Target, a tetratricopeptide repeat group 5 domain-containing protein from Gammaproteobacteria: MESILMQAIALREQKQYQASRDTLASLLSNEVFAARAHLHIAWSYDNEGKERRAIEHYLQALSGSLSSDERFDTLFGLASTYRSLGQYHEALEFFEQTLVAYPDALEVQPFYAMCLYNLGRHKEAVSLLLKLLLSTTDKAEIKEYQRAIALYANDLDRTW

Starting binder, a 64-residue minibinder: MSLEEKRALLARLKKRMRGLIHSNYEVSKARIATGSEELARLEAEINAEMDETLAAVEEVEAQI

The predicted pose of the binder on its target:
Amino acid sequence: MESILMQAIALREQKQYQASRDTLASLLSNEVFAARAHLHIAWSYDNEGKERRAIEHYLQALSGSLSSDERFDTLFGLASTYRSLGQYHEALEFFEQTLVAYPDALEVQPFYAMCLYNLGRHKEAVSLLLKLLLSTTDKAEIKEYQRAIALYANDLDRTW
Amino acid sequence: MSLEEKRALLARLKKRMRGLIHSNYEVSKARIATGSEELARLEAEINAEMDETLAAVEEVEAQI
Repeated sequence: MESILMQAIALREQKQYQASRDTLASLLSNEVFAARAHLHIAWSYDNEGKERRAIEHYLQALSGSLSSDERFDTLFGLASTYRSLGQYHEALEFFEQTLVAYPDALEVQPFYAMCLYNLGRHKEAVSLLLKLLLSTTDKAEIKEYQRAIALYANDLDRTW
Repeated sequence: MSLEEKRALLARLKKRMRGLIHSNYEVSKARIATGSEELARLEAEINAEMDETLAAVEEVEAQI
């Protein structure tokens, strides 16, 4: 099974998207591996720019048996692919599910913020990114202003 | 390297692979949509990093 997954990845890198999916098809009849195969098929469709086909397979993966890491990949992939289609409300729903299930996955937050921006919720997007900056930066010059940045991150309209 | 250290390295490599996979499909569909030569070069860089990371995963897994 692992060698099949590595072969599928290599074919996808060579832009042989259908060949990659054909390699994975043998796993779809195996209840233990089917969900993971669907995830890799969804990634292949995403690489090819076929977002609606990718979503179908992400949803099939999500309905099956996935490890914690694979479930994260599936939820995050669904959110990102819906956003690529301009389906921002659906994207936001899956970004929120991802952050509820995986609150320490800070890598999701920039994409969540972009989705908030797409929905016109600009204050929330900027507030989130300022908080993320403060929690992740090791740049001393930024940290020296952290009290002021945090003050405005909590209320961006506040002026004195 | 201890078994504990090998398991920690494996976890880091798998996390790195997850980020590379995500970047790979984002860059790939942008390259297809635009035909950008710069995105094609970036995609090739990501693919090279994926190859290196997969090789490292296989090497560490063989020692566990």

The site was mostly helical. It combined the target's aromatic Trp43, Phe72, Phe76 and Phe111 with acidic Asp46, Asp69 and Asp73, polar Asn47, Ser80, Thr81 and Ser84, and a loop bearing Lys15. The binder's first helix made most of the starting contacts. All structures and effects here were computed, and none was confirmed by experiment.

## Step 1: positions 24, 28 and 47

Changing the binder's asparagine 24 to glutamine, serine 28 to aspartate and asparagine 47 to serine was predicted to strengthen binding, and this design became the incumbent. Position 24 lost its hydrogen bond to target Asn47, while Asp28 bonded to that residue. In the second helix, position 47 traded packing against target Glu13 for a hydrogen bond to target Lys15. Binder Arg31 also lost its like-charge contact with that lysine. No single change could be credited.

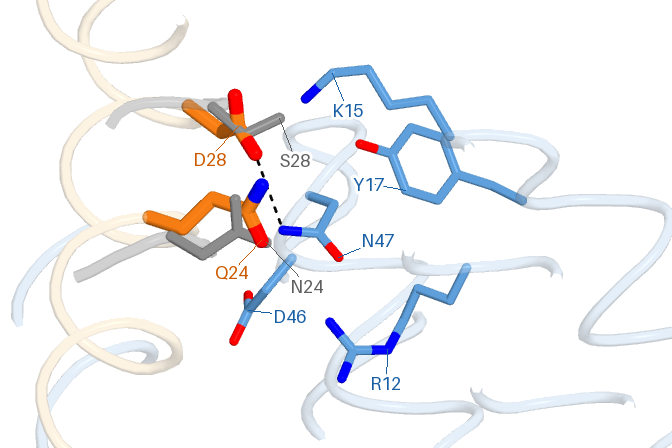
Serine 28 to aspartate and asparagine 24 to glutamine, with old side chains gray, new ones orange and target residues, including Lys15 and Asn47, blue. Each close-up shows one of several predicted models, with close polar atoms joined by dashes; some don't hold up in repeat predictions, and the text doesn't count them.

## Step 2: position 29

Lysine 29 to glutamate was predicted to weaken binding sharply, leaving no reliable model of the complex. The lysine had lain against target Asp46 and Glu51 and hydrogen-bonded to Thr81 and Ser84. Those acids probably repelled a glutamate.

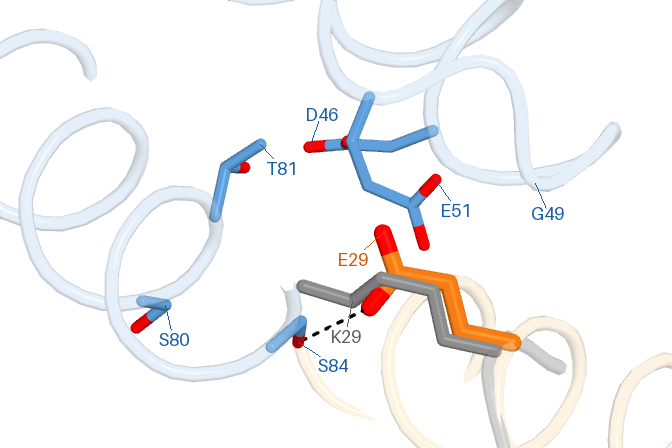
Lysine 29 to glutamate, with target Asp46, Glu51, Thr81 and Ser84.

## Step 3: positions 18, 21 and 43

Together, arginine 18 to glutamate, isoleucine 21 to arginine and glutamate 43 to tyrosine greatly weakened predicted binding. The binder could not be placed with confidence. Arg18 had formed salt bridges with target Asp69 and Asp73, Ile21 had rested on target Trp43, and Glu43 had paired with target Lys15. Each change removed a chemical match.

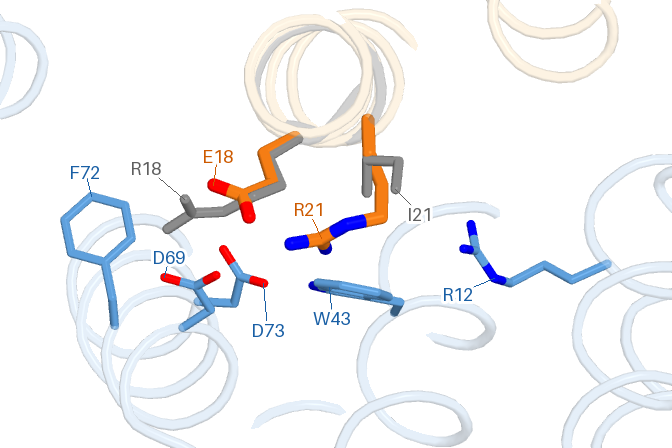
Arginine 18 to glutamate and isoleucine 21 to arginine, overlaid on the earlier pose, with target Trp43, Asp69 and Asp73.

## Step 4: positions 24, 25 and 26

Much weaker binding was predicted for glutamine 24 to asparagine, tyrosine 25 to methionine and glutamate 26 to arginine. Gln24 had only grazed the target, whereas Tyr25 had covered target Trp43 and Asp46, and Glu26 had hydrogen-bonded to target Ser80. No dependable pose emerged to show which change mattered.

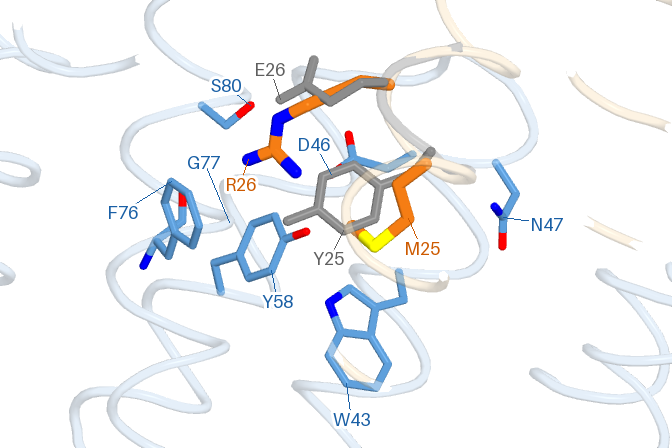
Glutamate 26 to arginine and tyrosine 25 to methionine, overlaid on the earlier pose, with target Trp43, Asp46 and Ser80.

## Step 5: positions 22, 25 and 28

Histidine 22 to lysine, tyrosine 25 to methionine and aspartate 28 to serine were predicted to weaken binding severely. The placement became uncertain. Lysine may have been a poor partner for target Phe76 and Phe111, where the histidine ring had sat, but the three effects could not be separated.

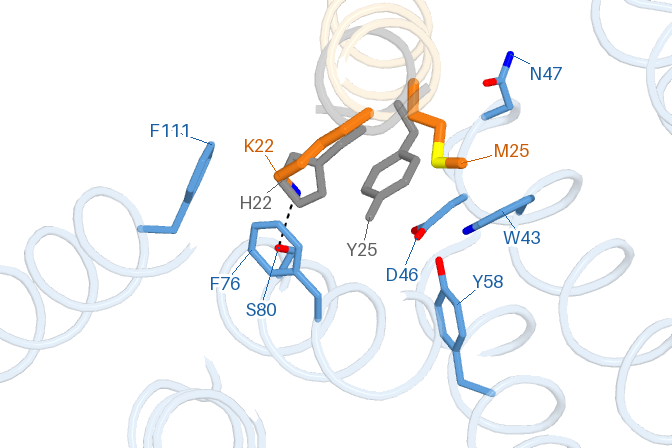
Tyrosine 25 to methionine and histidine 22 to lysine, with target Trp43, Phe76 and Phe111.

## Step 6: positions 18, 43 and 47

With arginine 18 to tyrosine, glutamate 43 to aspartate and serine 47 to alanine, predicted binding fell steeply. No trustworthy pose remained. Tyrosine lacked the charge for target Asp69 and Asp73, while a shorter acid and a missing hydroxyl may have undone both links to target Lys15.

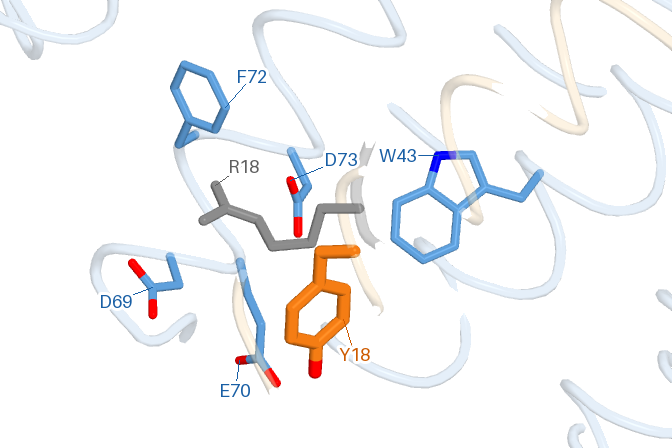
Arginine 18 to tyrosine, with target Asp69, Phe72 and Asp73.

## Step 7: position 25

Tyrosine 25 to methionine alone was predicted to strengthen binding and was carried forward. Methionine touched target Trp43 and Asp46 just as tyrosine had, and binder Glu26 lost its bond to target Ser80, so the contacts did not explain the gain. A flexible chain perhaps fitted more easily. The result pointed to the accompanying changes as the trouble in steps 4 and 5.

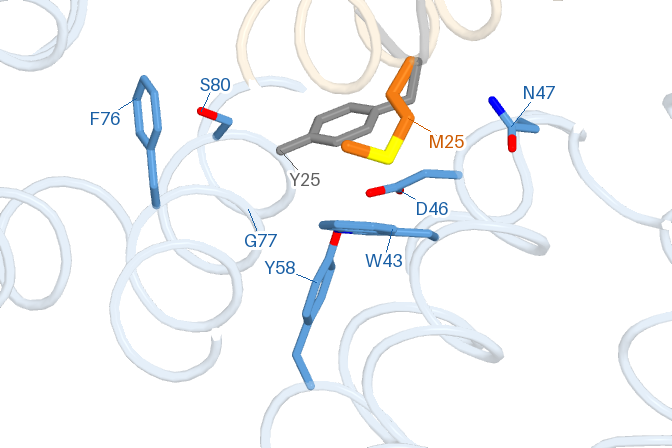
Tyrosine 25 to methionine, with target Trp43, Asp46 and Phe76.

## Step 8: positions 18, 21 and 32

Arginine 18 to asparagine, isoleucine 21 to glutamine and isoleucine 32 to leucine brought a large drop in predicted binding. The complex could not be modelled reliably. Losing the charge facing target Asp69 and Asp73, or the nonpolar cover on target Trp43, seemed likelier causes than the conservative swap beside target Glu48.

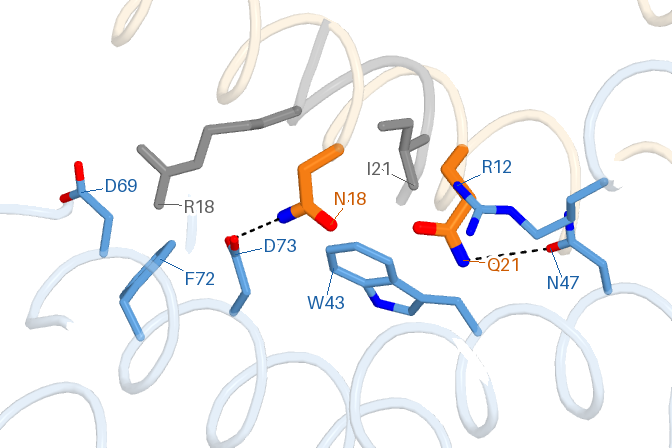
Arginine 18 to asparagine and isoleucine 21 to glutamine, with target Trp43, Asp69 and Asp73.

## Step 9: positions 25, 29 and 47

Methionine 25 to phenylalanine, lysine 29 to arginine and serine 47 to threonine left predicted binding about the same, and the incumbent stayed. Phe25 also reached target Asn47, Arg29 added a salt bridge to target Asp46 and a hydrogen bond to Ser80, and Thr47 still bonded to target Lys15. Contacts lost by binder Arg18 and His22 may have offset these additions.

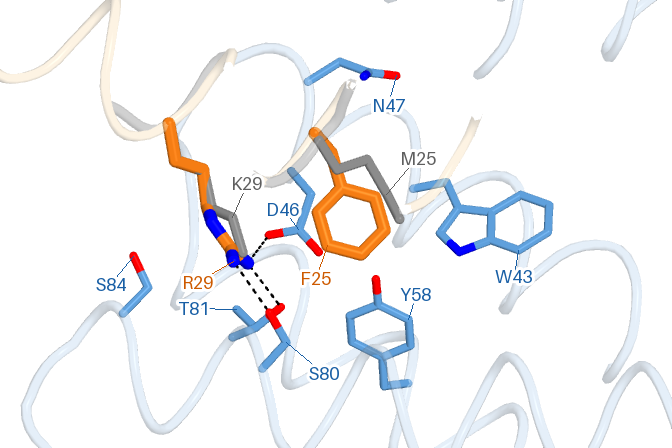
Lysine 29 to arginine and methionine 25 to phenylalanine, with target Trp43, Asp46 and Ser80.

## Step 10: position 28

Aspartate 28 to serine was predicted to weaken binding considerably. Serine still hydrogen-bonded to target Asn47, but binder Arg31 again came close to target Lys15, and binder Ser47 lost its bond to that lysine. The aspartate may have buffered the two positive charges.

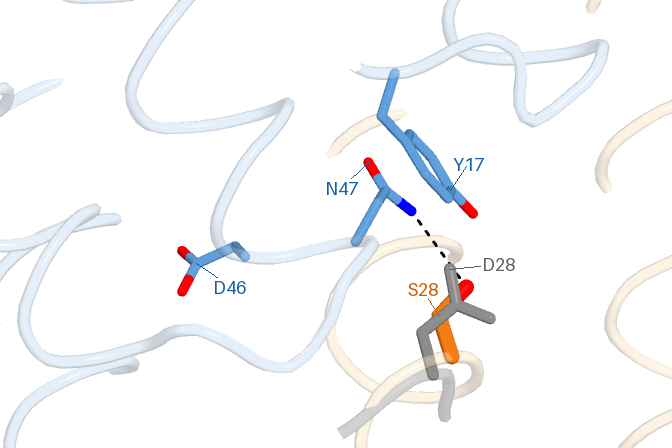
Aspartate 28 to serine, with target Tyr17, Asp46 and Asn47.

## Step 11: positions 18, 43 and 51

The combination of arginine 18 to lysine, glutamate 43 to lysine and aspartate 51 to glutamate was predicted to bind far more weakly. Its pose was unresolved. Position 18 stayed positive and Asp51 had made no lasting contact, so repulsion between the new Lys43 and target Lys15 was a plausible cause, though arginine's broader bonding group may also have been missed.

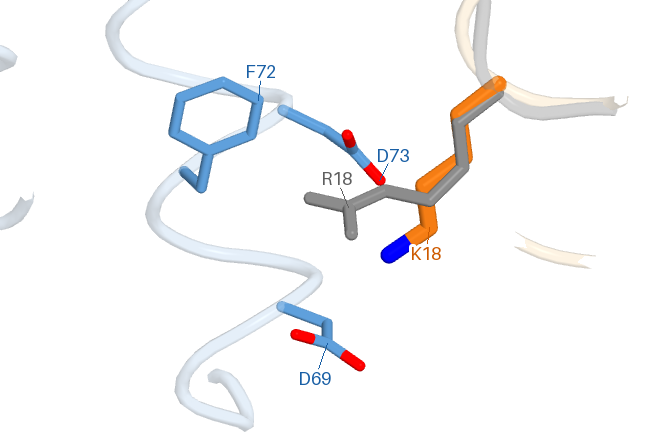
Arginine 18 to lysine, with target Asp69, Phe72 and Asp73.

## Step 12: position 48

Alanine 48 to arginine made no appreciable difference to predicted binding and was not kept. Neither side chain, in the binder's second helix, consistently touched the target.

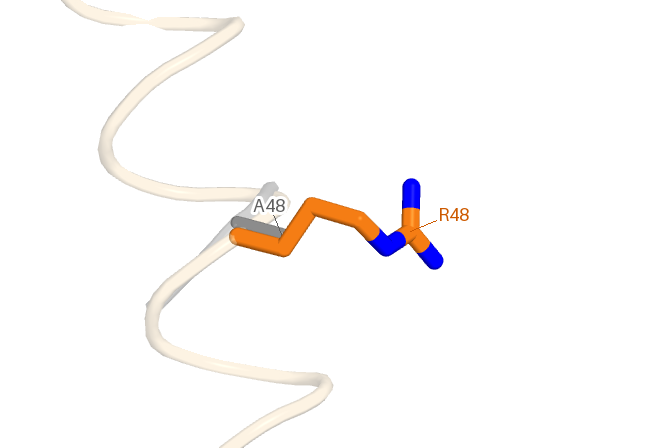
Alanine 48 to arginine, with no target residue near enough to draw.

## Step 13: positions 21, 28 and 29

Predicted binding weakened drastically with isoleucine 21 to asparagine, aspartate 28 to tryptophan and lysine 29 to leucine. No credible pose was found. The changes put a polar group by target Trp43, a bulky ring by target Asn47 and an uncharged chain by target Asp46 and Glu51. Any of these could have hurt.

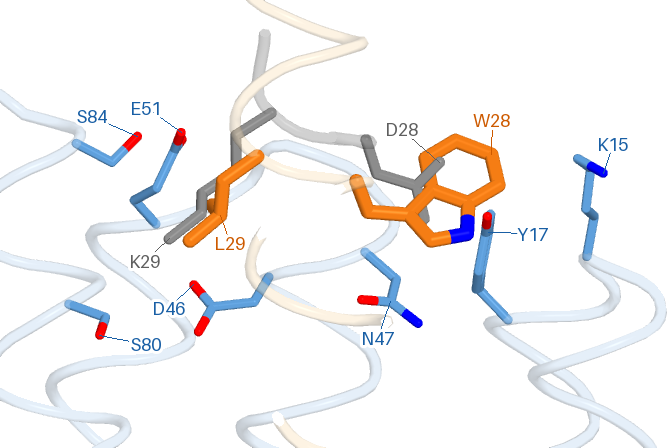
Lysine 29 to leucine and aspartate 28 to tryptophan, with target Asp46, Asn47 and Glu51.

## Step 14: position 26

Glutamate 26 to glutamine was predicted to weaken binding greatly, and the placement became unreliable. The glutamate had merely brushed target Ser80 and Ser84, so its contacts did not account for this. Since arginine also featured in a loss in step 4, the negative charge may have mattered.

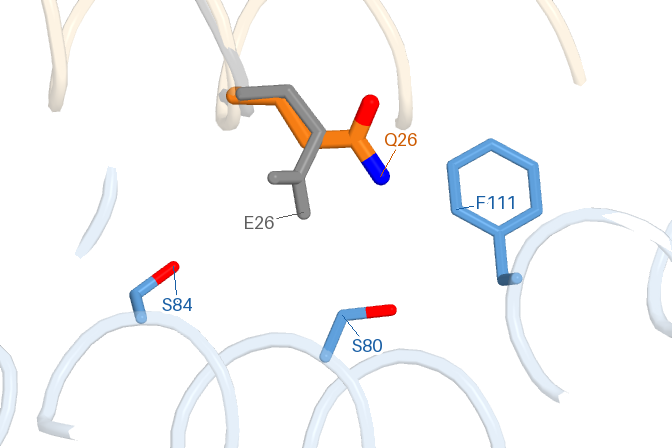
Glutamate 26 to glutamine, overlaid on the earlier pose, with target Ser80, Ser84 and Phe111.

## Step 15: position 28

For aspartate 28 to asparagine, the prediction was much weaker binding. The amide bonded to the backbone of target Asn47 but no longer packed against it, and binder Ser47 again lost target Lys15. As asparagine resembles aspartate in shape, this supported a role for the charge.

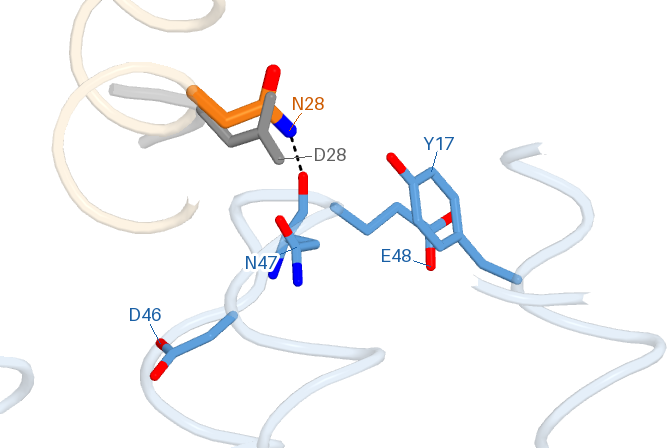
Aspartate 28 to asparagine, with target Tyr17, Asn47 and Glu48.

## Step 16: position 47

Serine 47 to glutamate was predicted to weaken binding substantially. Its hydrogen bond to target Lys15 became a salt bridge, while binder His22 lost a bond to target Ser80 and Glu26 gained one. These contacts offered no clear explanation, although target Glu13 lay nearby and may have repelled the new acid.

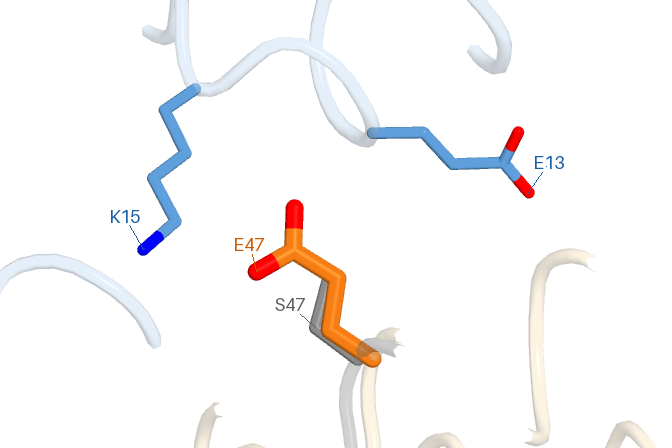
Serine 47 to glutamate, with target Glu13 and Lys15.

## Step 17: positions 22, 41 and 49

Histidine 22 to phenylalanine, arginine 41 to glutamate and glutamate 49 to glutamine were predicted to strengthen binding, and all were kept. Phe22 retained the contacts with target Phe76 and Phe111 and packed against Ser80, which now hydrogen-bonded to binder Glu26. Binder Arg18 left target Phe72 and gained a bond to the Asp69 backbone. A nonpolar ring plausibly suited the aromatic patch, but the other two changes, though out of steady contact, were not tested separately.

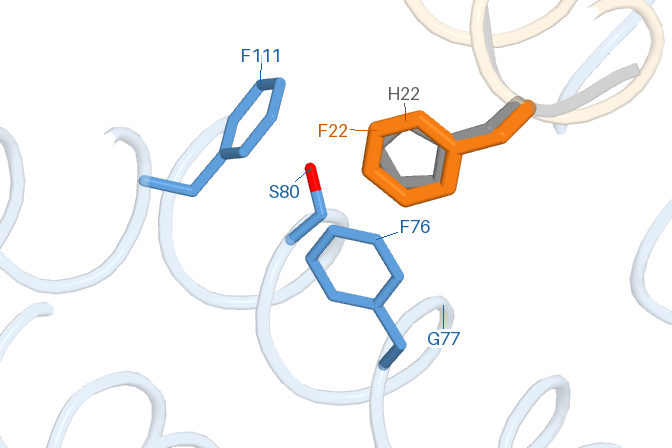
Histidine 22 to phenylalanine, with target Phe76, Ser80 and Phe111.

## The final design and the target's preferences

The best design combined steps 1, 7 and 17 and was predicted to bind far more strongly than the start: MSLEEKRALLARLKKRMRGLIFSQMEVDKARIATGSEELAELEAEISAQMDETLAAVEEVEAQI

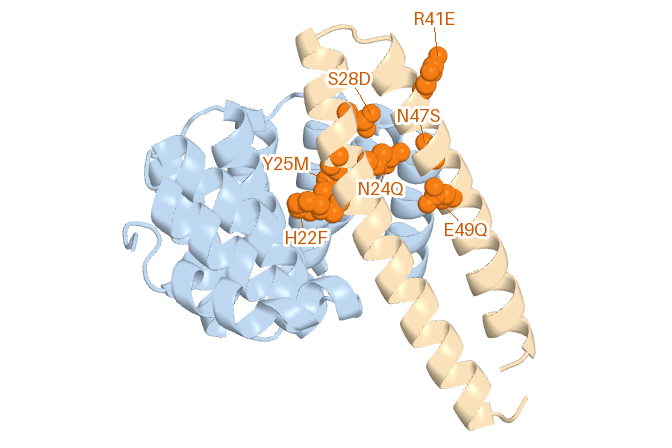
The final complex, with the target pale blue, the binder pale orange and side chains that differ from the start as orange spheres.

The predictions favored a first helix with nonpolar side chains against the target's aromatics: Ile21 and Met25 on Trp43, and Phe22 on Phe76 and Phe111. Positive residues flanked these, with Arg18 facing target Asp69 and Asp73 and Lys29 beside target Asp46 and Glu51. Acids were preferred at binder positions 26 and 28, near target Ser80 and Asn47 respectively. On the second helix, Glu43 and a small hydroxyl side chain at 47 held target Lys15. The evidence for positions 18, 21, 22 and 43 came only from combined changes.

The predictions argued against an acid at 29 or 47 and against neutralizing 26 or 28, even with a similar amide. An extra salt bridge did not by itself mean stronger predicted binding.